Fitting a minibinder to an SMP-30/gluconolactonase/LRE-like protein

How does a small helical protein settle onto a surface where exposed tryptophans and other greasy side chains lie among charged groups? It has to cover the nonpolar patches while compensating any charge it takes away from water. That is the problem at this site on an SMP-30/gluconolactonase/LRE-like region-containing protein from Salinimicrobium.

Here is the target: MITLKIKTMKPLFMIFFVCGSFAFAQDQKVPEIKLTGFSHPESVIYDAGTEYFYVSNMADKTEGDGFISRISRKWKEQDHTWVTGLDDPKGMVIKKNKLYVTDVTQLVEIDLQSGEVLKRIPVEGSQSLNDPALDENGVLYFSDLAAGSIYKMNEAGEIKEWLKSSELERPNGLFLTPEYILVAAWGQEQNGNFLKIDRKTREVTPISKNGIGNLDGIQPKADGEYFISDWASGKIYTIDMKGNLSEEFTSEKSSGDILFQQDENKLYLPMNLQNEIWIYNLN

And here is the 69-residue starting minibinder: MISPAARAVIDAAAELGIDLTPAQAESFAEFFEDYYGPSGEPTLDSVLADPDDLSEALFLWRFFRRRPR

Predicted complex (target, then binder):
Amino acid sequence: MITLKIKTMKPLFMIFFVCGSFAFAQDQKVPEIKLTGFSHPESVIYDAGTEYFYVSNMADKTEGDGFISRISRKWKEQDHTWVTGLDDPKGMVIKKNKLYVTDVTQLVEIDLQSGEVLKRIPVEGSQSLNDPALDENGVLYFSDLAAGSIYKMNEAGEIKEWLKSSELERPNGLFLTPEYILVAAWGQEQNGNFLKIDRKTREVTPISKNGIGNLDGIQPKADGEYFISDWASGKIYTIDMKGNLSEEFTSEKSSGDILFQQDENKLYLPMNLQNEIWIYNLN
Amino acid sequence: MISPAARAVIDAAAELGIDLTPAQAESFAEFFEDYYGPSGEPTLDSVLADPDDLSEALFLWRFFRRRPR
């Protein structure tokens, strides 16, 4: 009887596809939460003092439509236009009561309490400012991806080029340790490395080998171990200071300047092209 | 006054609702050659024909750009 054979084959076909789909899905981690309402989000940071997340949005135009979102820890309060009138804001860092944002060729200083833009500091010779970071003394460094430079701002608010070198491999993400500036390099044709710059000698040394991607964010995972994002592949790596590299998981292309919240064991990925923040539980 | 490449960029971006000035379109075309040109793929024509590829390239252009003023 043809009807009975059709019924039997249909259940077996459904079970096979379900099993195959589950096996394939286990090779990729899925986000626990997707936050929406962004426009080309580039960076996400968290401030424990205010208990807010801050997200930079490059938006669509070359000038005037960039903004910073402010979002409460449990998402109840979402002010996506907390700060407006920026061009293409990228990296952010908080120092005392101020938010510093790199905006194309300017460092923008914002009052953390009110969201008022206090200063727009032109960076002479800059081309594409990207990631700011603070050292242990609160000294601000920031990268220029296209110029191949690292800038430093002194206590008087003066900005100087601290290092310019092709060895920086189009520097993107930065992280400060007492001895080094760590660099996530964009590279060329997806061949950027994870680098260290000796803060005393300014010597640049690759930590990774053979180029590993278009690197963007750096976040400390543990002592001497870091999460880094590859924009092109969507991969999230861990790497230690000896160059031991492993893949944690793959998201999608455009994983940007990531945030790791160690107390929750969660990664926050600003998905530049998807216009969302994807939150991954690493447990 | 504008190159044929820049005109094609303006027309394709407008289909995405993105209005580019002639200077911006020339800047994008220059970025495209610098960023994509060495590999020979993708071509400008192929990117302009695909909305997702164009959106990515426009994002990267602004990510890397000097101000085209």

Every structure here is computed, and every change in binding is a prediction rather than a measurement.

At the start, the binder's fourth helix lays F59, L60, F63 and F64 across a surface that includes target M58, L145, W186 and W231. Binder R62 and an arginine-rich tail meet acidic loops nearby. We compare each candidate with the baseline, meaning the best design so far.

1. We begin with Q24R, in the second helix, and predicted affinity increases. The glutamine hydrogen-bonds to target T62, whereas the arginine forms a salt bridge with target E63. The binder's backbone also gains hydrogen bonds to target K61, while a few fourth-helix contacts with this loop disappear. A long cation plausibly suits the loop's acidic side chains. R24 enters the baseline.

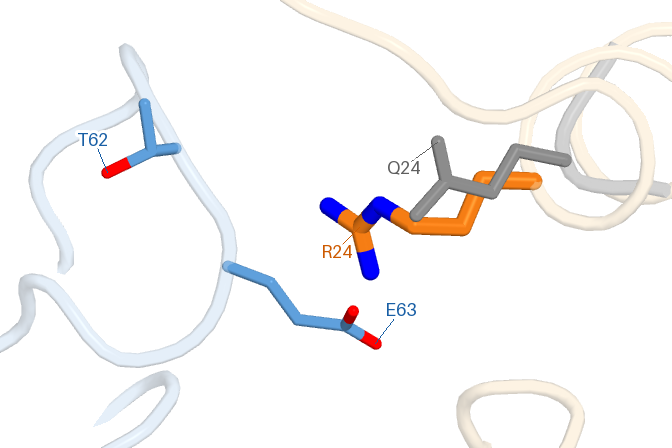
Q24R is shown with the old side chain gray, the new one orange, and target T62 and E63 blue. Dashes in these pictures mark polar contacts in a single prediction; the description keeps to bonds found in a majority of the models.

2. With F59Y/R67P, predicted affinity is essentially unchanged. Tyrosine keeps the phenylalanine's seat among target H40, M58, W231, N272 and L273 and adds a hydrogen bond to N272. In the tail, proline gives up a salt bridge to target D87. The effects may cancel, or both may be small. We keep the baseline.

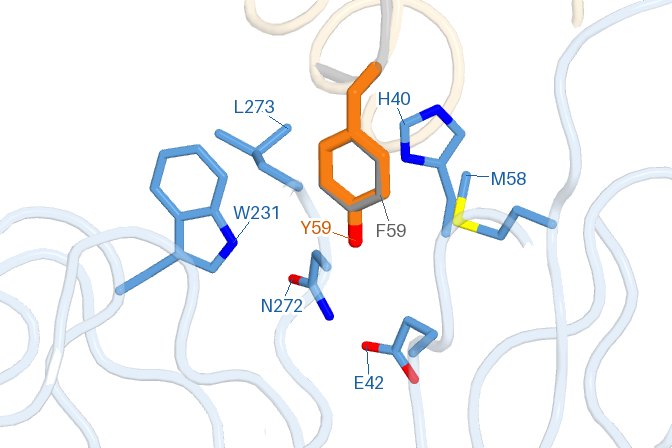
F59Y among target H40, M58, W231, N272 and L273.

3. Next comes E56W/R62N, and predicted affinity decreases sharply. In the baseline, binder E56 pairs with target K253, while binder R62 pairs with target D65 and D88. The candidate cannot be placed reliably, so we have no new contacts to inspect. Losing salt bridges at two points along the fourth helix is a likely cause, though we cannot divide the blame.

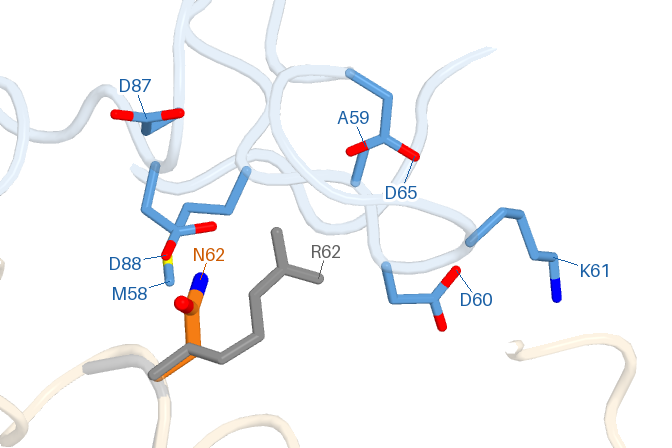
R62N, laid onto the earlier design's pose, near target M58, A59, D65 and D88.

4. R62K alone leaves predicted affinity about level. Lysine lacks the arginine's hydrogen bonds to the backbone of target M58 and A59, and its bridge to target D65. It does pack against M58 and preserve the salt bridge to target D88, which suggests that this simpler arrangement is enough. The baseline retains arginine.

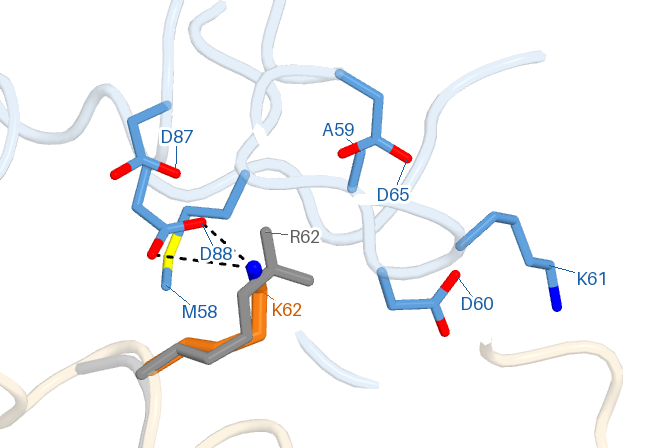
R62K beside target M58, A59, D65 and D88.

5. Predicted affinity decreases for F59L/L60R/F63M/R65Q. Leucine at 59 no longer reaches target M58, and arginine at 60 exchanges packing on target W186 for a hydrogen bond to target N214. Methionine at 63 loses most of the phenylalanine's neighbours, while position 65 only grazes the target either way. Thinner nonpolar coverage may be responsible, but no substitution is isolated, and none is kept.

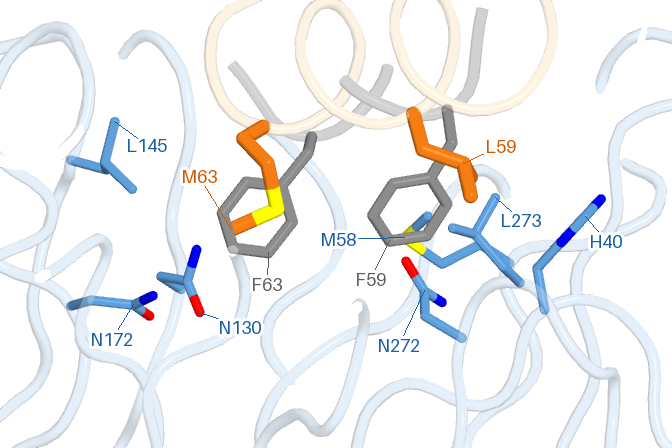
F63M and F59L with target H40, M58, N130, L145 and L273.

6. Y35Q/F63E brings a large decrease in predicted affinity. In the second helix, position 35 loses its hydrogen bond to target W186 and touches target I2 instead. Glutamate at 63 makes hydrogen bonds, including one to target N130, but it replaces a well-packed ring with a negative charge close to target E42 and D216. Repulsion is a reasonable inference, although the missing tyrosine may also matter.

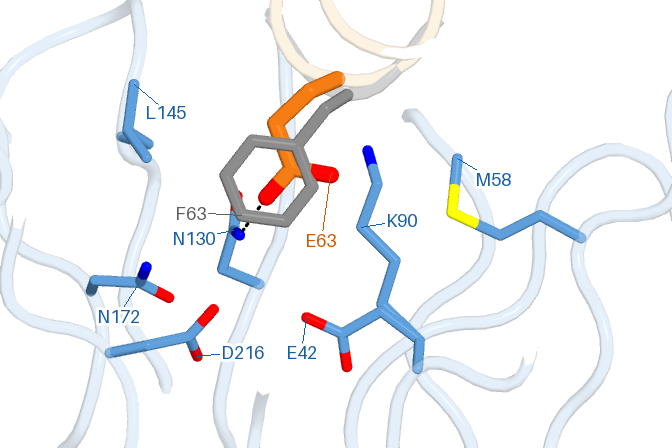
F63E near target E42, K90, N130 and D216.

7. Now take R62Q by itself: predicted affinity decreases steeply, and no dependable pose emerges. Glutamine can donate hydrogen bonds, but it cannot reproduce the arginine's salt bridges to target D65 and D88. Since lysine is tolerated and the asparagine-containing candidate also fares badly, positive charge appears to be what this position needs.

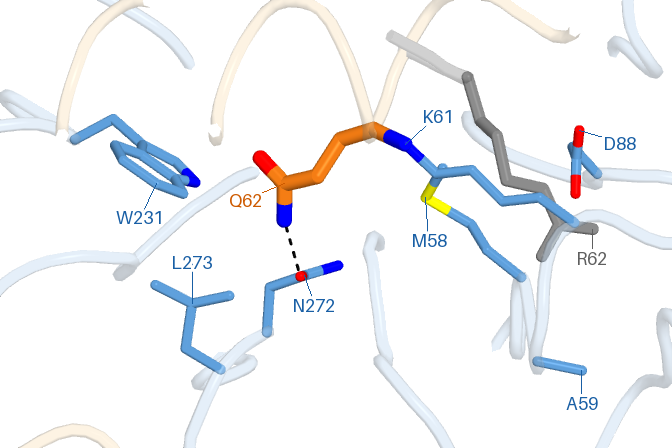
R62Q with target M58, A59, K61 and D88.

8. For P51D/S55T/R62K/F63L, all in the fourth helix, predicted affinity increases. Position 51 has no stable target contact, and 55 remains at the fringe. Lysine at 62 holds the bridge to target D88, and its backbone hydrogen-bonds to target K90. Leucine at 63 rests on target K90 and W186, touching less than phenylalanine does. These contacts do not readily explain the gain, and all four substitutions pass into the baseline together.

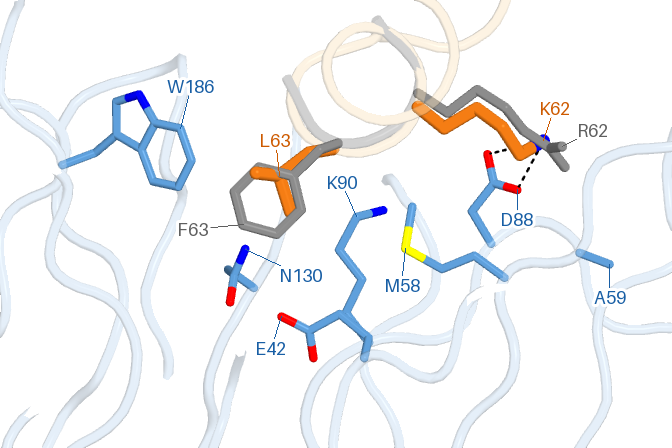
F63L and R62K among target E42, M58, D88, K90 and W186.

9. D19T/R67P makes no appreciable difference to predicted affinity. Binder loop residue 19 bonds to target K61 backbone to backbone, an interaction that threonine preserves. Proline at 67 loses the arginine's links to target D87 and T105, and binder R65 loses its salt bridges too. These tail charge pairs may be too exposed to water to contribute much. The baseline stands.

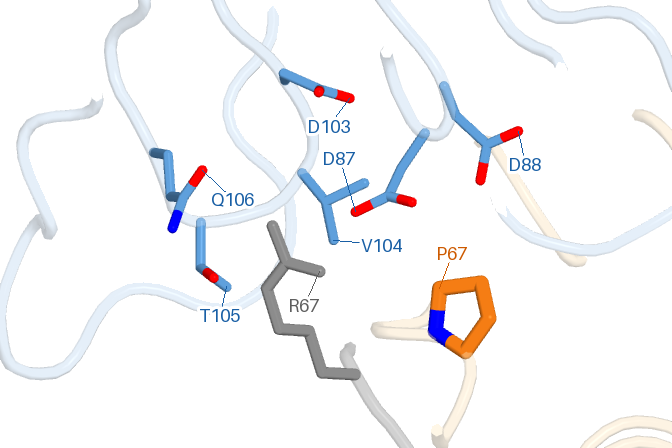
R67P near target D87, D88, V104 and T105.

10. Predicted affinity increases with S27N/F64M. Position 27, in the second helix, makes no lasting target contact before or after. At the end of the fourth helix, methionine keeps the phenylalanine's packing on target L145 and W186 but leaves target R170, which binder Y35 now touches. Binder R66 also gains a hydrogen bond to the backbone of target A146. Perhaps the flexible side chain lets its neighbours settle. We carry both substitutions forward.

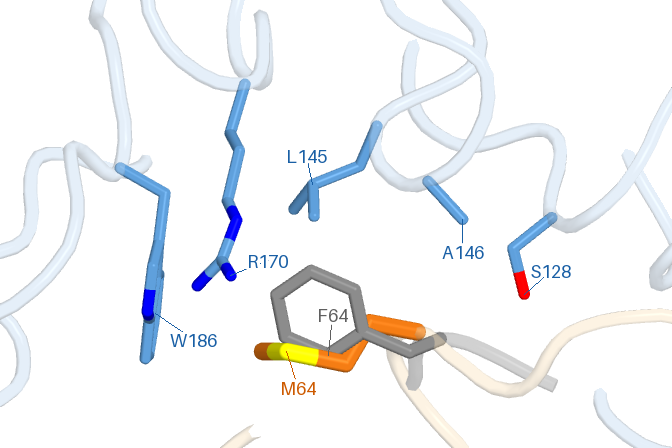
F64M beside target L145, A146, R170 and W186.

11. R67Y decreases predicted affinity. In this baseline, the arginine lies along target T105 and Q127 and hydrogen-bonds to target V123, S126 and Q127. Tyrosine moves to target D88 and V104 instead. Proline is tolerated here in earlier backgrounds, so lost charge alone is an unconvincing explanation. The bulky ring may steer the tail into a less favorable position. Arginine stays.

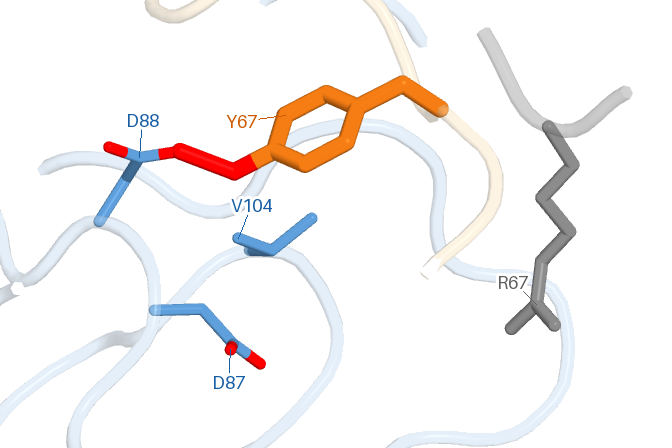
R67Y, with the old binder laid onto the new pose, near target D87, D88 and V104.

12. With A49E/D52Y, in the third and fourth helices, predicted affinity decreases. Neither position touches the target consistently in either form. Elsewhere, binder Y35 parts from target R170, and binder R67 loses hydrogen bonds to the backbone of target V123 and S126. The effect seems indirect, and the contacts do not reveal its cause.

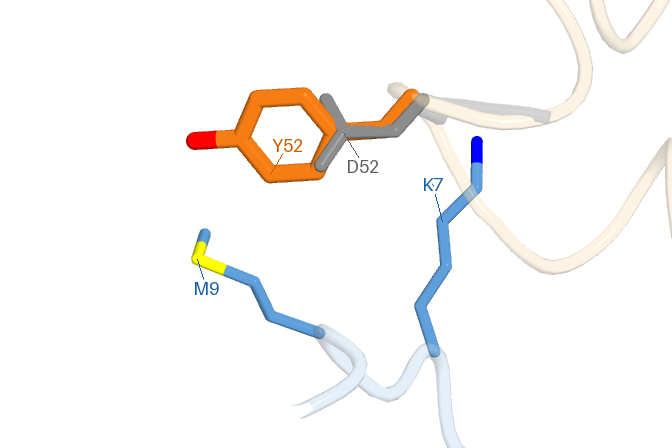
D52Y with target K7 and M9.

13. Predicted affinity holds roughly steady for I18V/D19T/K62R/L63K. The two loop substitutions preserve contacts with target D60 and K61. Arginine at 62 lies against target D88, though without the lysine's salt bridge. Lysine at 63 keeps the leucine's packing and adds salt bridges to target E42 and D216. The cost of stripping water from that charge, or the change at 62, may offset them. We adopt none of these.

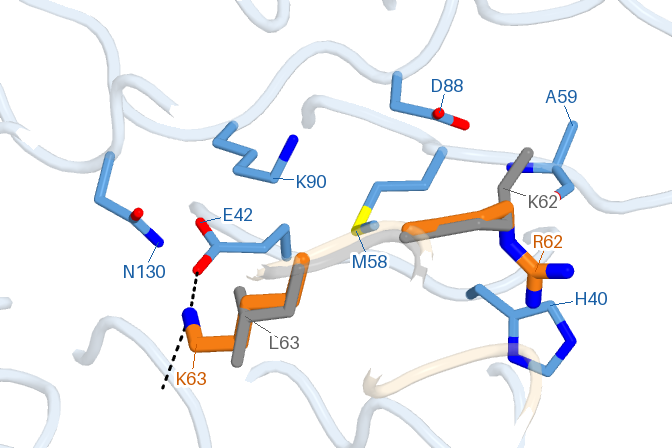
L63K and K62R among target E42, M58, D88, K90 and N130.

14. L16M/S39A/D50G/D51F produces a large decrease in predicted affinity, with no trustworthy placement of the binder. In the baseline, binder L16 and S39 merely brush target K61 and E189, and the two aspartates have no regular target partner. Direct contacts therefore explain little. The substitutions might disturb the binder's own fold.

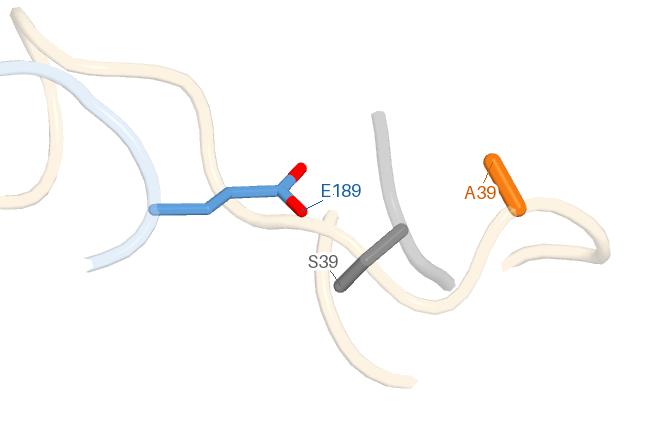
S39A, laid onto the earlier design's pose, beside target E189.

15. M64F restores the original phenylalanine, and predicted affinity decreases. The ring still packs on target L145 and W186 and regains target R170, but binder Y35 loses R170 and binder R66 loses target A146. Because binder N27 remains, this comparison isolates methionine as the preferred residue in this background, probably because it accommodates those neighbouring contacts. We keep M64.

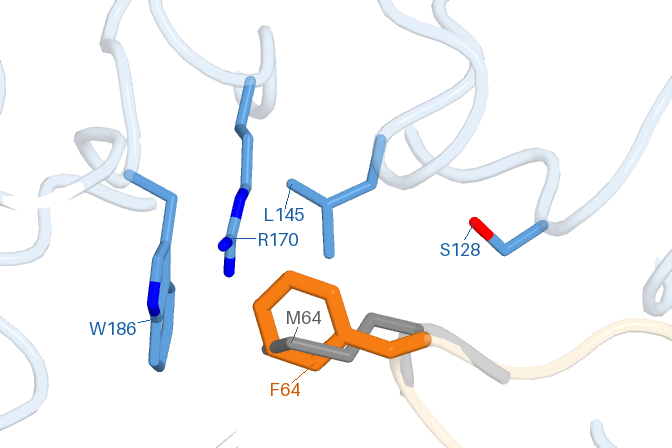
M64F near target S128, L145, R170 and W186.

16. R67Q leaves predicted affinity much the same. Glutamine gives up the hydrogen bonds to target V123 and S126, yet still lies along target T105 and Q127 and hydrogen-bonds to the latter. A positive charge thus seems dispensable at this tail position, and the baseline is unchanged.

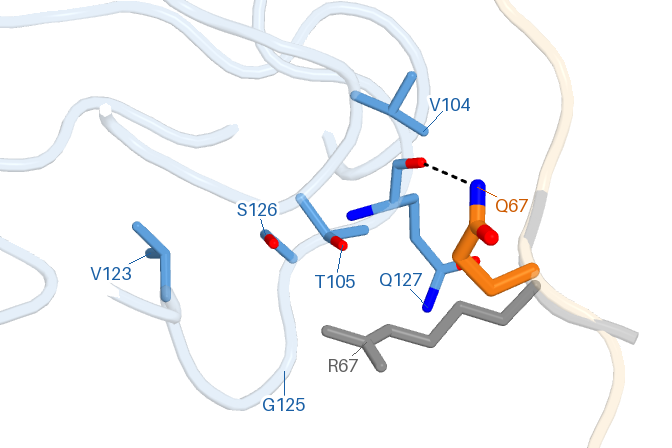
R67Q alongside target T105, V123, S126 and Q127.

The best design is therefore candidate 10, which carries Q24R/S27N/P51D/S55T/R62K/F63L/F64M. Its predicted affinity is far higher than that of the starting design, and its interface is modelled with confidence.

Its sequence is: MISPAARAVIDAAAELGIDLTPARAENFAEFFEDYYGPSGEPTLDSVLADDDDLTEALFLWKLMRRRPR

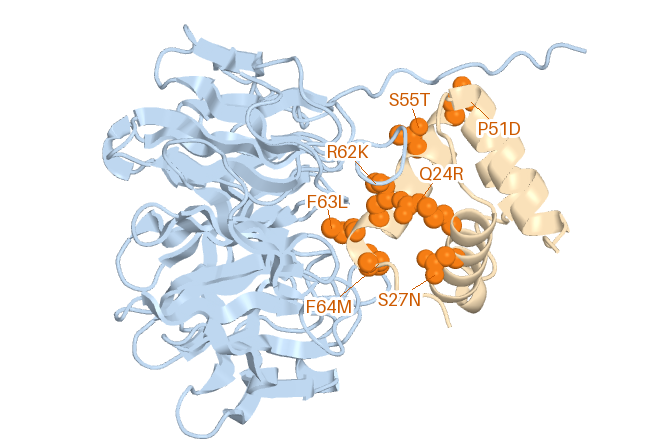
The whole final complex, with the target pale blue, the binder pale orange, and side chains that differ from the start as orange spheres.

So what does this target want? The predictions favor a helix with a nonpolar face: binder F59 against target H40, M58 and W231, binder L60 across target W186 and W231, and binder L63 and M64 around W186. Bigger is not always better, since methionine outperforms phenylalanine at 64 and leucine suffices at 63. Beside that face, they favor lysine or arginine at 62, next to target D88, and arginine at 24, near target E63. Binder E56 pairs with target K253 and binder Y35 hydrogen-bonds to target W186, although neither is tested alone.

The predictions argue against a neutral amide at 62, tyrosine at 67 and, with less certainty, an acid at 63 facing target E42 and D216. They also advise care away from the interface, where combined substitutions can lower predicted affinity even though the residues hardly meet the target.